Design review of an antibody Fv against Sinobacterium caligoides thioredoxin

The binder covered a patch of helix and loop on thioredoxin from Sinobacterium caligoides, where an acidic helix end ran into a short loop beside a second helix bearing hydrophobic and basic side chains. All structures and binding outcomes here were computed, and none was tested by experiment.

Target sequence: MQESLPAYQKDLAVILEHIDRRDSFVLNIVADWCTDCTERQAPLMAGFVERLNDESILTVQLLAQHEKNEYLSPEHCSFVAKLGGHGFPRTVAFINGIADSESYVEVVEEHTMKKLADKFIQKLRAN

Starting Fv: VH: EVKLVESGGGLVKPGGSLKLSCAASGFTFKDYYMSWVRQTADKRLEWVASIDKDGDAYYSGSVKGRFTISRDIARNILYLQMSSLRSEDTAMYYCARQTLVNNVMNHWGQGTLVTVSS VL: DVVVTQTPLSLPVSLGDQASISCRSSEVLLNSNGNNYLEWYLQKPGQSPKLLIYKASTLQPGVPDRFSGSGSGTDFTLKISRVEAEDLGVYYCFDNINNQGKFGGGTKLEIK

Structure prediction before any mutation:
Amino acid sequence: MQESLPAYQKDLAVILEHIDRRDSFVLNIVADWCTDCTERQAPLMAGFVERLNDESILTVQLLAQHEKNEYLSPEHCSFVAKLGGHGFPRTVAFINGIADSESYVEVVEEHTMKKLADKFIQKLRAN
Amino acid sequence: EVKLVESGGGLVKPGGSLKLSCAASGFTFKDYYMSWVRQTADKRLEWVASIDKDGDAYYSGSVKGRFTISRDIARNILYLQMSSLRSEDTAMYYCARQTLVNNVMNHWGQGTLVTVSS
Amino acid sequence: DVVVTQTPLSLPVSLGDQASISCRSSEVLLNSNGNNYLEWYLQKPGQSPKLLIYKASTLQPGVPDRFSGSGSGTDFTLKISRVEAEDLGVYYCFDNINNQGKFGGGTKLEIK
Repeated sequence: MQESLPAYQKDLAVILEHIDRRDSFVLNIVADWCTDCTERQAPLMAGFVERLNDESILTVQLLAQHEKNEYLSPEHCSFVAKLGGHGFPRTVAFINGIADSESYVEVVEEHTMKKLADKFIQKLRAN
Repeated sequence: EVKLVESGGGLVKPGGSLKLSCAASGFTFKDYYMSWVRQTADKRLEWVASIDKDGDAYYSGSVKGRFTISRDIARNILYLQMSSLRSEDTAMYYCARQTLVNNVMNHWGQGTLVTVSS
Repeated sequence: DVVVTQTPLSLPVSLGDQASISCRSSEVLLNSNGNNYLEWYLQKPGQSPKLLIYKASTLQPGVPDRFSGSGSGTDFTLKISRVEAEDLGVYYCFDNINNQGKFGGGTKLEIK
């Protein structure tokens, strides 16, 4: 990575802390080798995060892999496996520290990203 | 991107009336709860009134019967009609938008000053 | 009537100190969903109030993690682990249960 990391990208330890505190938030999981993540979704991420933050919904991103099939650590592998495993980019809501049963893979177009943000707002509103 | 701009403040005598406006942009106005909050010179904050997405209004005891919150959905304007004004109504009046999820006031305007003095 | 009491009214600090602000409500803020409907706001000089914390302990996005909120029921605390110059201003707690709210009287965080 030759550019600074976006402010919404966080280490796994930070994300695990939110889970331990039973926070509600949105998690986006990406990989550096994934062109859907780096070329298609990345330009849309700031707007997606801003839309959710505007509703006071914390939105964070986890980098899972630098290279294909190589997780950053065994802990990253275990964590991502619990959320559905391979399939990037993946986006999932946590509600009171518990991952929602539905996650969304390969949402990479502006229209569908906006709809996804609205879906998460509705999910958190219902709980 | 969310923007709230209050206007309509000024000097008014006790017993008088004044209508405040809050011009809103950057969100789907009709779907959100909105509130008026005032701050007196001693820096105390007081919630004044709220209006929900269905148009139902809620008031603090200090203003109930004297103030009316309303909105113009077509123009994205929130109003506060103040009547029977008293010196204790002197304050900076803020417009705030509440979130859909938790009804928290996460966006505030810059305020408009109301002075009630003889 | 609901009463919300903040202490202290003034909290002089040196930069780098820990700070702790207390808020008490005369009504129980814990609802049946397990959430405490208590918020914290900061008003910096010349600015409108800004939301810091809601549901007693949940940080608004963008708020530094040196801020934390705790408490349940009627007694709540805001802590700042290491005060920075940008943290100075007046802090308010807000009882947001039942869609009618009461602010605490405020706590001014200022340099000794």

Binder residues carry H: or L: for the heavy or light chain, and residues without a prefix belong to the target. Numbering is sequential along each chain. At the start, CDR-H3 reached the target's Asp54, Glu55 and Ser56, along with Ile121, Leu124 and Arg125, while CDR-L2 met Asn53, Ser56 and Leu58. This Fv was the initial working design.

The first variant combined H:Tyr32 to Arg in CDR-H1 with H:Leu100 to Phe in CDR-H3. The tyrosine had hydrogen-bonded to Glu55, and the leucine had bonded to Glu55 through its backbone while resting against Ile121 and Arg125. It seemed from the prediction that this variant bound less strongly than the working design. No reliable pose emerged to show which replacement was responsible.

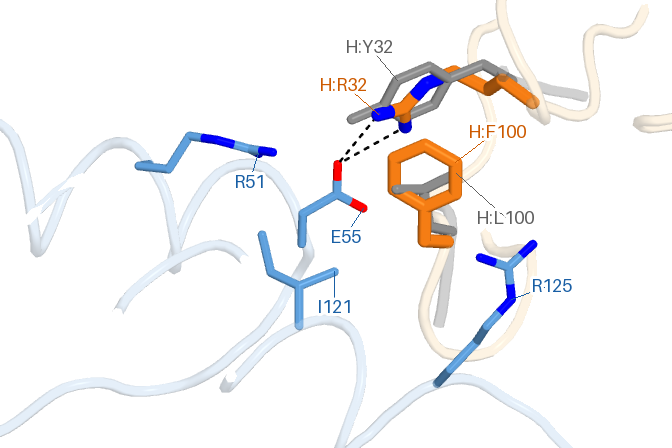
H:Tyr32 to Arg and H:Leu100 to Phe are shown near Glu55, Ile121 and Arg125, with old side chains gray, new ones orange and target residues blue. Throughout, dashed lines are the polar contacts of just the one model drawn; the text counts only contacts that most of the models share.

Next, H:Tyr32 to Thr came with H:Thr99 to Ile in CDR-H3, changing two residues that lay against Glu55. With this pair, predicted binding got much worse. The contacts could not be resolved, but threonine may have been too short to reach the glutamate from H:32.

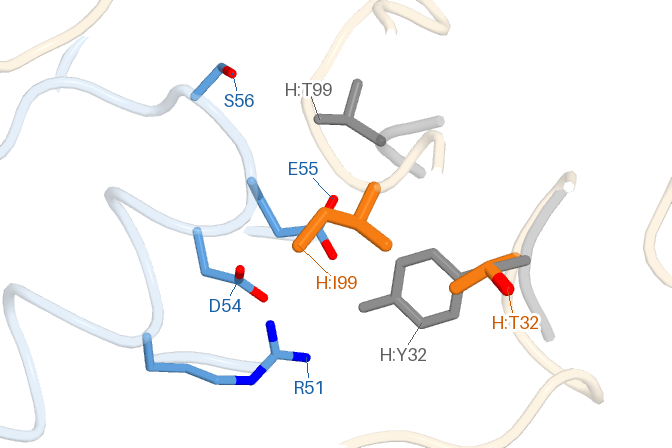
H:Tyr32 to Thr and H:Thr99 to Ile are laid onto the earlier design's pose near Asp54, Glu55 and Ser56.

H:Val101 to Ile added a methyl group to a CDR-H3 residue touching Leu124 and Arg125. The replacement seemed to diminish predicted affinity. The pose was uncertain, though a loss from so small a change suggested little spare room against that helix.

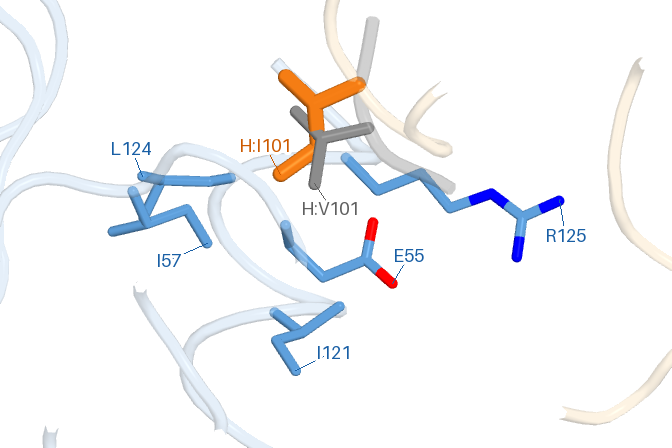
H:Val101 to Ile is shown near Ile57, Leu124 and Arg125.

H:Arg97 to Tyr changed a CDR-H3 residue that hydrogen-bonded to the Asp54 backbone. In the model, this variant appeared to bind far less strongly than the working design. It had no dependable pose, but giving up a flexible, positive donor beside two acidic residues was a plausible cause.

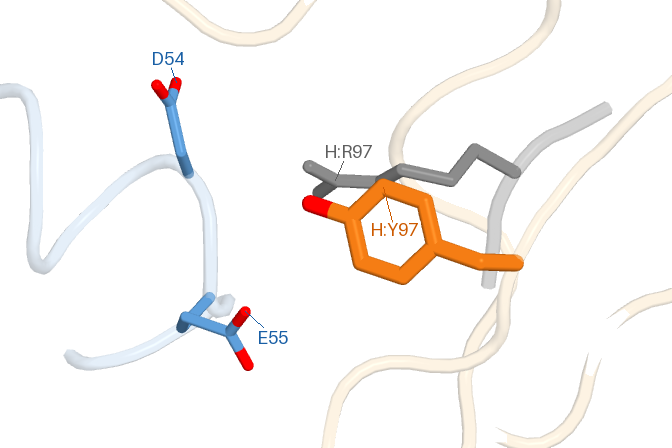
H:Arg97 to Tyr is shown beside Asp54 and Glu55.

H:Tyr32 to Trp enlarged the ring beside Glu55, while H:Asn106 to Gln lengthened a CDR-H3 amide bonded to Ser56 and the Asp54 backbone. For these replacements, computed binding got much worse. The placement was unclear, and either larger side chain might have upset the spacing that hydrogen bonds need.

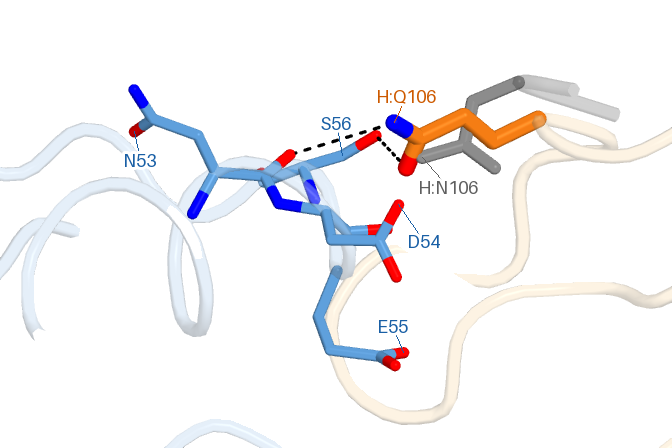
H:Asn106 to Gln is shown near Asp54 and Ser56.

H:Arg97 to Asn and H:Leu100 to Val shortened both the donor to the Asp54 backbone and the side chain against Ile121 and Arg125. Together they seemed to diminish predicted affinity greatly. Lost charge or reach could have accounted for this, although no trustworthy pose supported the idea.

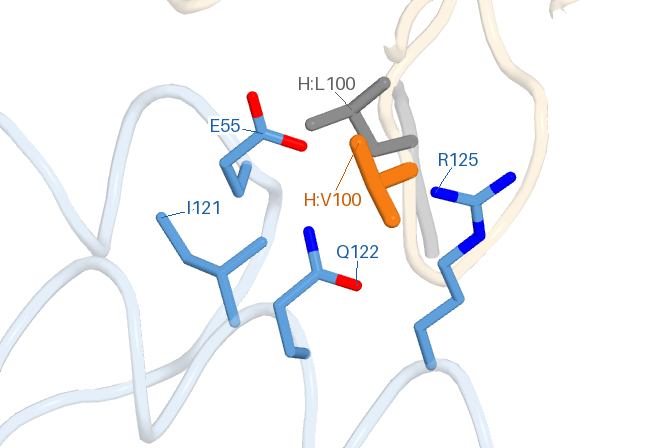
H:Leu100 to Val is shown near Glu55, Ile121 and Arg125.

H:Tyr32 to Thr returned at the Glu55 contact, now with L:Ser57 to Pro at a CDR-L2 position that had no consistent partner. This variant was predicted to bind far less strongly than the working design. Its pose was unresolved. Both variants with H:Thr32 had fared badly, though proline might also have strained its loop.

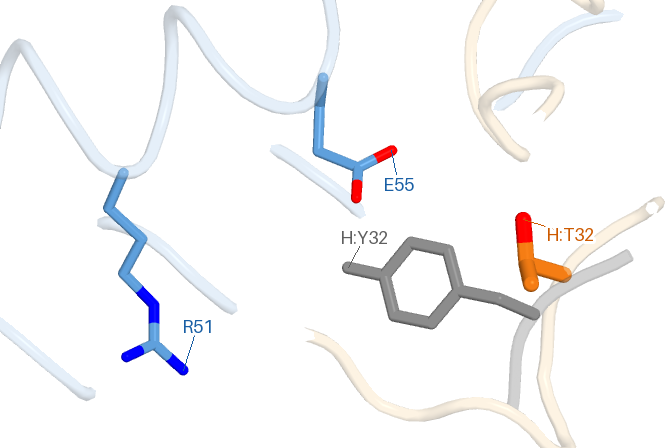
H:Tyr32 to Thr is shown near Arg51 and Glu55.

H:Arg97 to Lys kept a positive charge by the Asp54 backbone and was paired with H:Val101 to Ile, beside Leu124 and Arg125. Here, modelled binding got much worse, and no clear arrangement emerged. The loss exceeded that from isoleucine alone, suggesting that charge could not stand in for arginine's reach and bonding geometry.

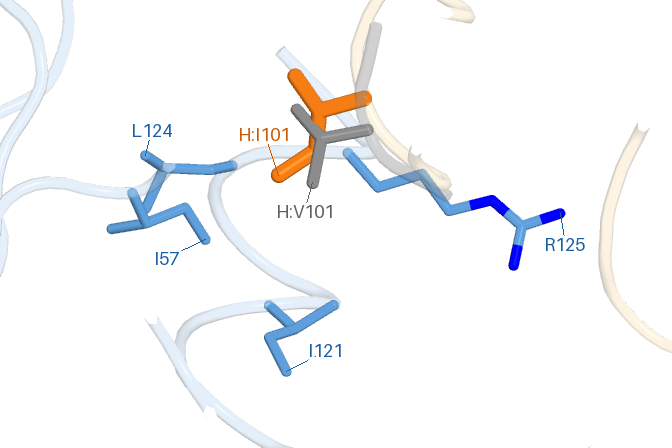
H:Val101 to Ile is shown with Ile121, Leu124 and Arg125.

H:Val101 to Ile, at that same helix contact, was then joined by L:Pro61 to Leu in CDR-L2, where the proline had nestled against Asn53, Ser56 and Leu58. The pair seemed to diminish computed affinity sharply. No contacts could be assigned, but the steeper loss than with isoleucine alone hinted that the compact, rigid proline mattered.

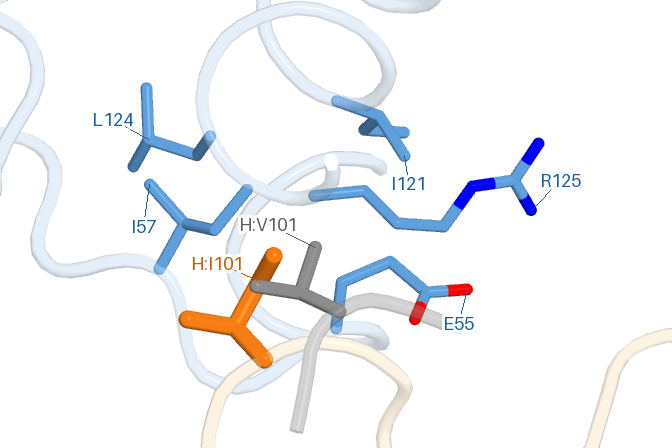
H:Val101 to Ile is shown among Glu55, Ile57, Leu124 and Arg125.

Still on the starting Fv, H:Tyr32 to Arg at the Glu55 contact was combined with L:Thr58 to Arg in CDR-L2, where the threonine had only grazed Asp23. It seemed from the prediction that this variant bound more strongly, and it became the working design. H:Arg32 formed a salt bridge with Glu55, and L:Arg58 formed one with Asp23. H:Thr99 gained contact with Ser56, while H:Asn106 lost its bond to that serine. Charge pairing probably helped, although neither arginine was tested alone. Since H:Arg32 had also appeared in the first variant, the differing outcomes likely reflected its companions.

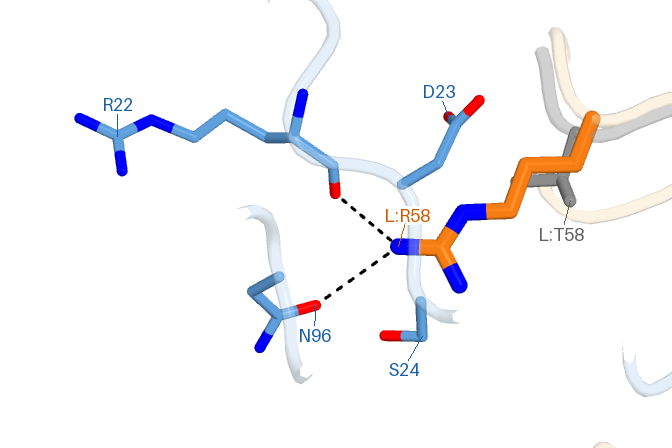
L:Thr58 to Arg is shown near Arg22, Asp23 and Asn96.

H:His107 to Arg changed a CDR-H3 residue hydrogen-bonded to Asp54, and L:Asn35 to Phe changed a CDR-L1 residue with no regular contact. With these two, predicted binding got better, and both were carried forward. H:Arg107 made a salt bridge with Asp54, and L:Phe35 leaned on Asn96. Either the ionic pair or the ring's added contact could have supplied the gain.

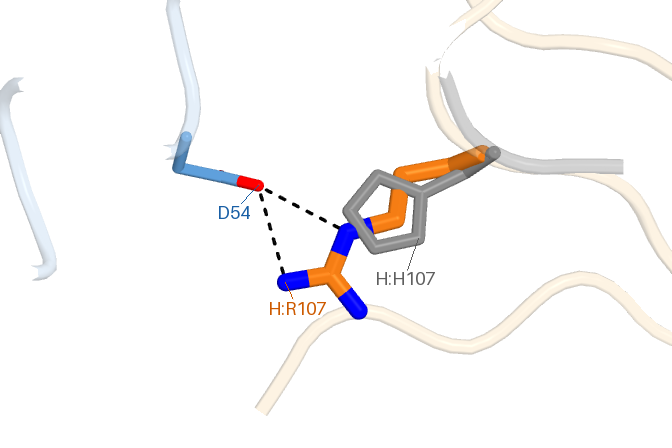
H:His107 to Arg is shown beside Asp54.

H:Asn106 to Tyr replaced the amide still bonded to the Asp54 backbone. It seemed to diminish predicted affinity and was dropped. The ring lay against Asp54 without that bond. Polar contacts appeared elsewhere, including a bridge from H:Arg97 to Glu55, but H:Val101 lost its packing with Arg125, L:Phe35 with Asn96, and framework L:Tyr54 with Ser56. The bulkier residue may have shifted the whole interface.

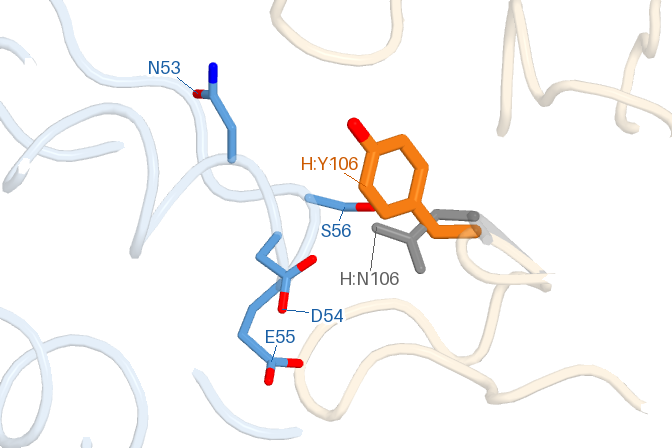
H:Asn106 to Tyr is shown near Asn53, Asp54 and Ser56.

H:Arg32 to Tyr restored the original residue at the Glu55 salt bridge, while H:Thr99 to Lys changed another neighbor of Glu55. In the model, this variant appeared to bind far less strongly than the working design, which was retained. The pose was undetermined. Losing the bridge, crowding H:99 with a long side chain, or both might have been responsible.

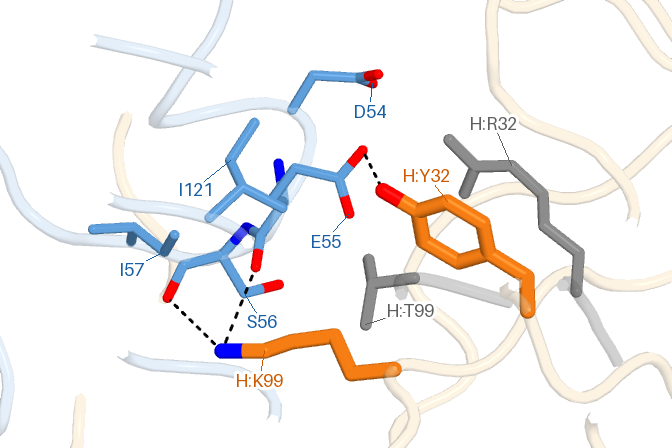
H:Arg32 to Tyr and H:Thr99 to Lys are shown near Asp54, Glu55 and Ser56.

L:Gln60 to Phe replaced a CDR-L2 residue that hydrogen-bonded to Ser56 and the Asn53 backbone. With this replacement, predicted binding got much better, and it was kept. The ring rested on Ser56 without either bond. H:Arg97 gained a salt bridge to Glu55, H:Val101 a backbone-to-backbone bond with Glu55, and H:Asn102 a bond to Ser56. Meanwhile L:Tyr54 let go of Ser56, and L:Phe35 left Asn96. The ring may have reseated the Fv so that CDR-H3 fitted more closely.

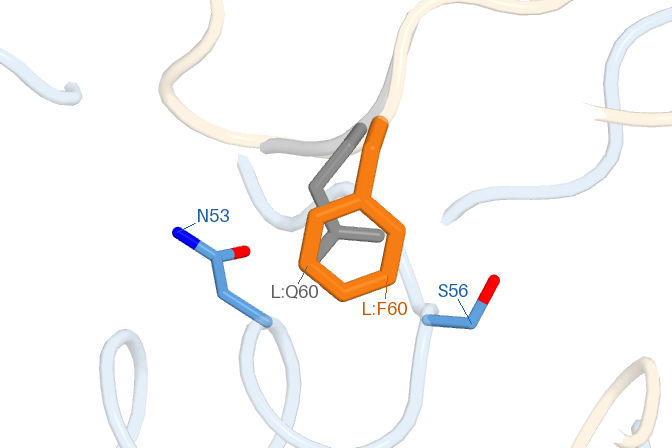
L:Gln60 to Phe is shown beside Asn53 and Ser56.

That variant was the best overall, with a confidently modelled interface and far better predicted binding than the start. It carried H:Tyr32 to Arg, H:His107 to Arg, L:Asn35 to Phe, L:Thr58 to Arg and L:Gln60 to Phe.

Final Fv: VH: EVKLVESGGGLVKPGGSLKLSCAASGFTFKDRYMSWVRQTADKRLEWVASIDKDGDAYYSGSVKGRFTISRDIARNILYLQMSSLRSEDTAMYYCARQTLVNNVMNRWGQGTLVTVSS VL: DVVVTQTPLSLPVSLGDQASISCRSSEVLLNSNGFNYLEWYLQKPGQSPKLLIYKASRLFPGVPDRFSGSGSGTDFTLKISRVEAEDLGVYYCFDNINNQGKFGGGTKLEIK

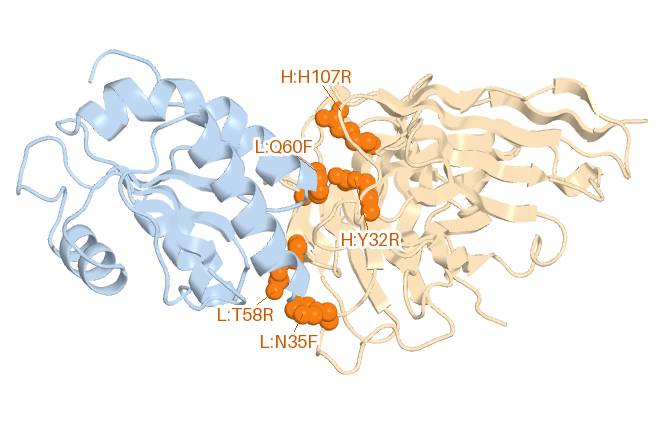
The final complex is shown with the target pale blue, the binder pale orange and side chains that differ from the start as orange spheres.

The predictions favored arginines facing the target's acidic residues: H:32 at Glu55, H:107 at Asp54, H:97 at both, and L:58 at Asp23. Of these, only H:97 was tested alone. They also favored phenylalanine at L:60 and proline at L:61 over Ser56, with leucine at H:100 and valine at H:101 against the helix bearing Ile121 and Arg125. The value of L:Phe35 remained uncertain. The clearest things to avoid were replacing H:Arg97 and enlarging H:Val101 or H:Asn106. Paired replacements also cautioned against threonine at H:32, larger residues at H:99 and resizing H:Leu100.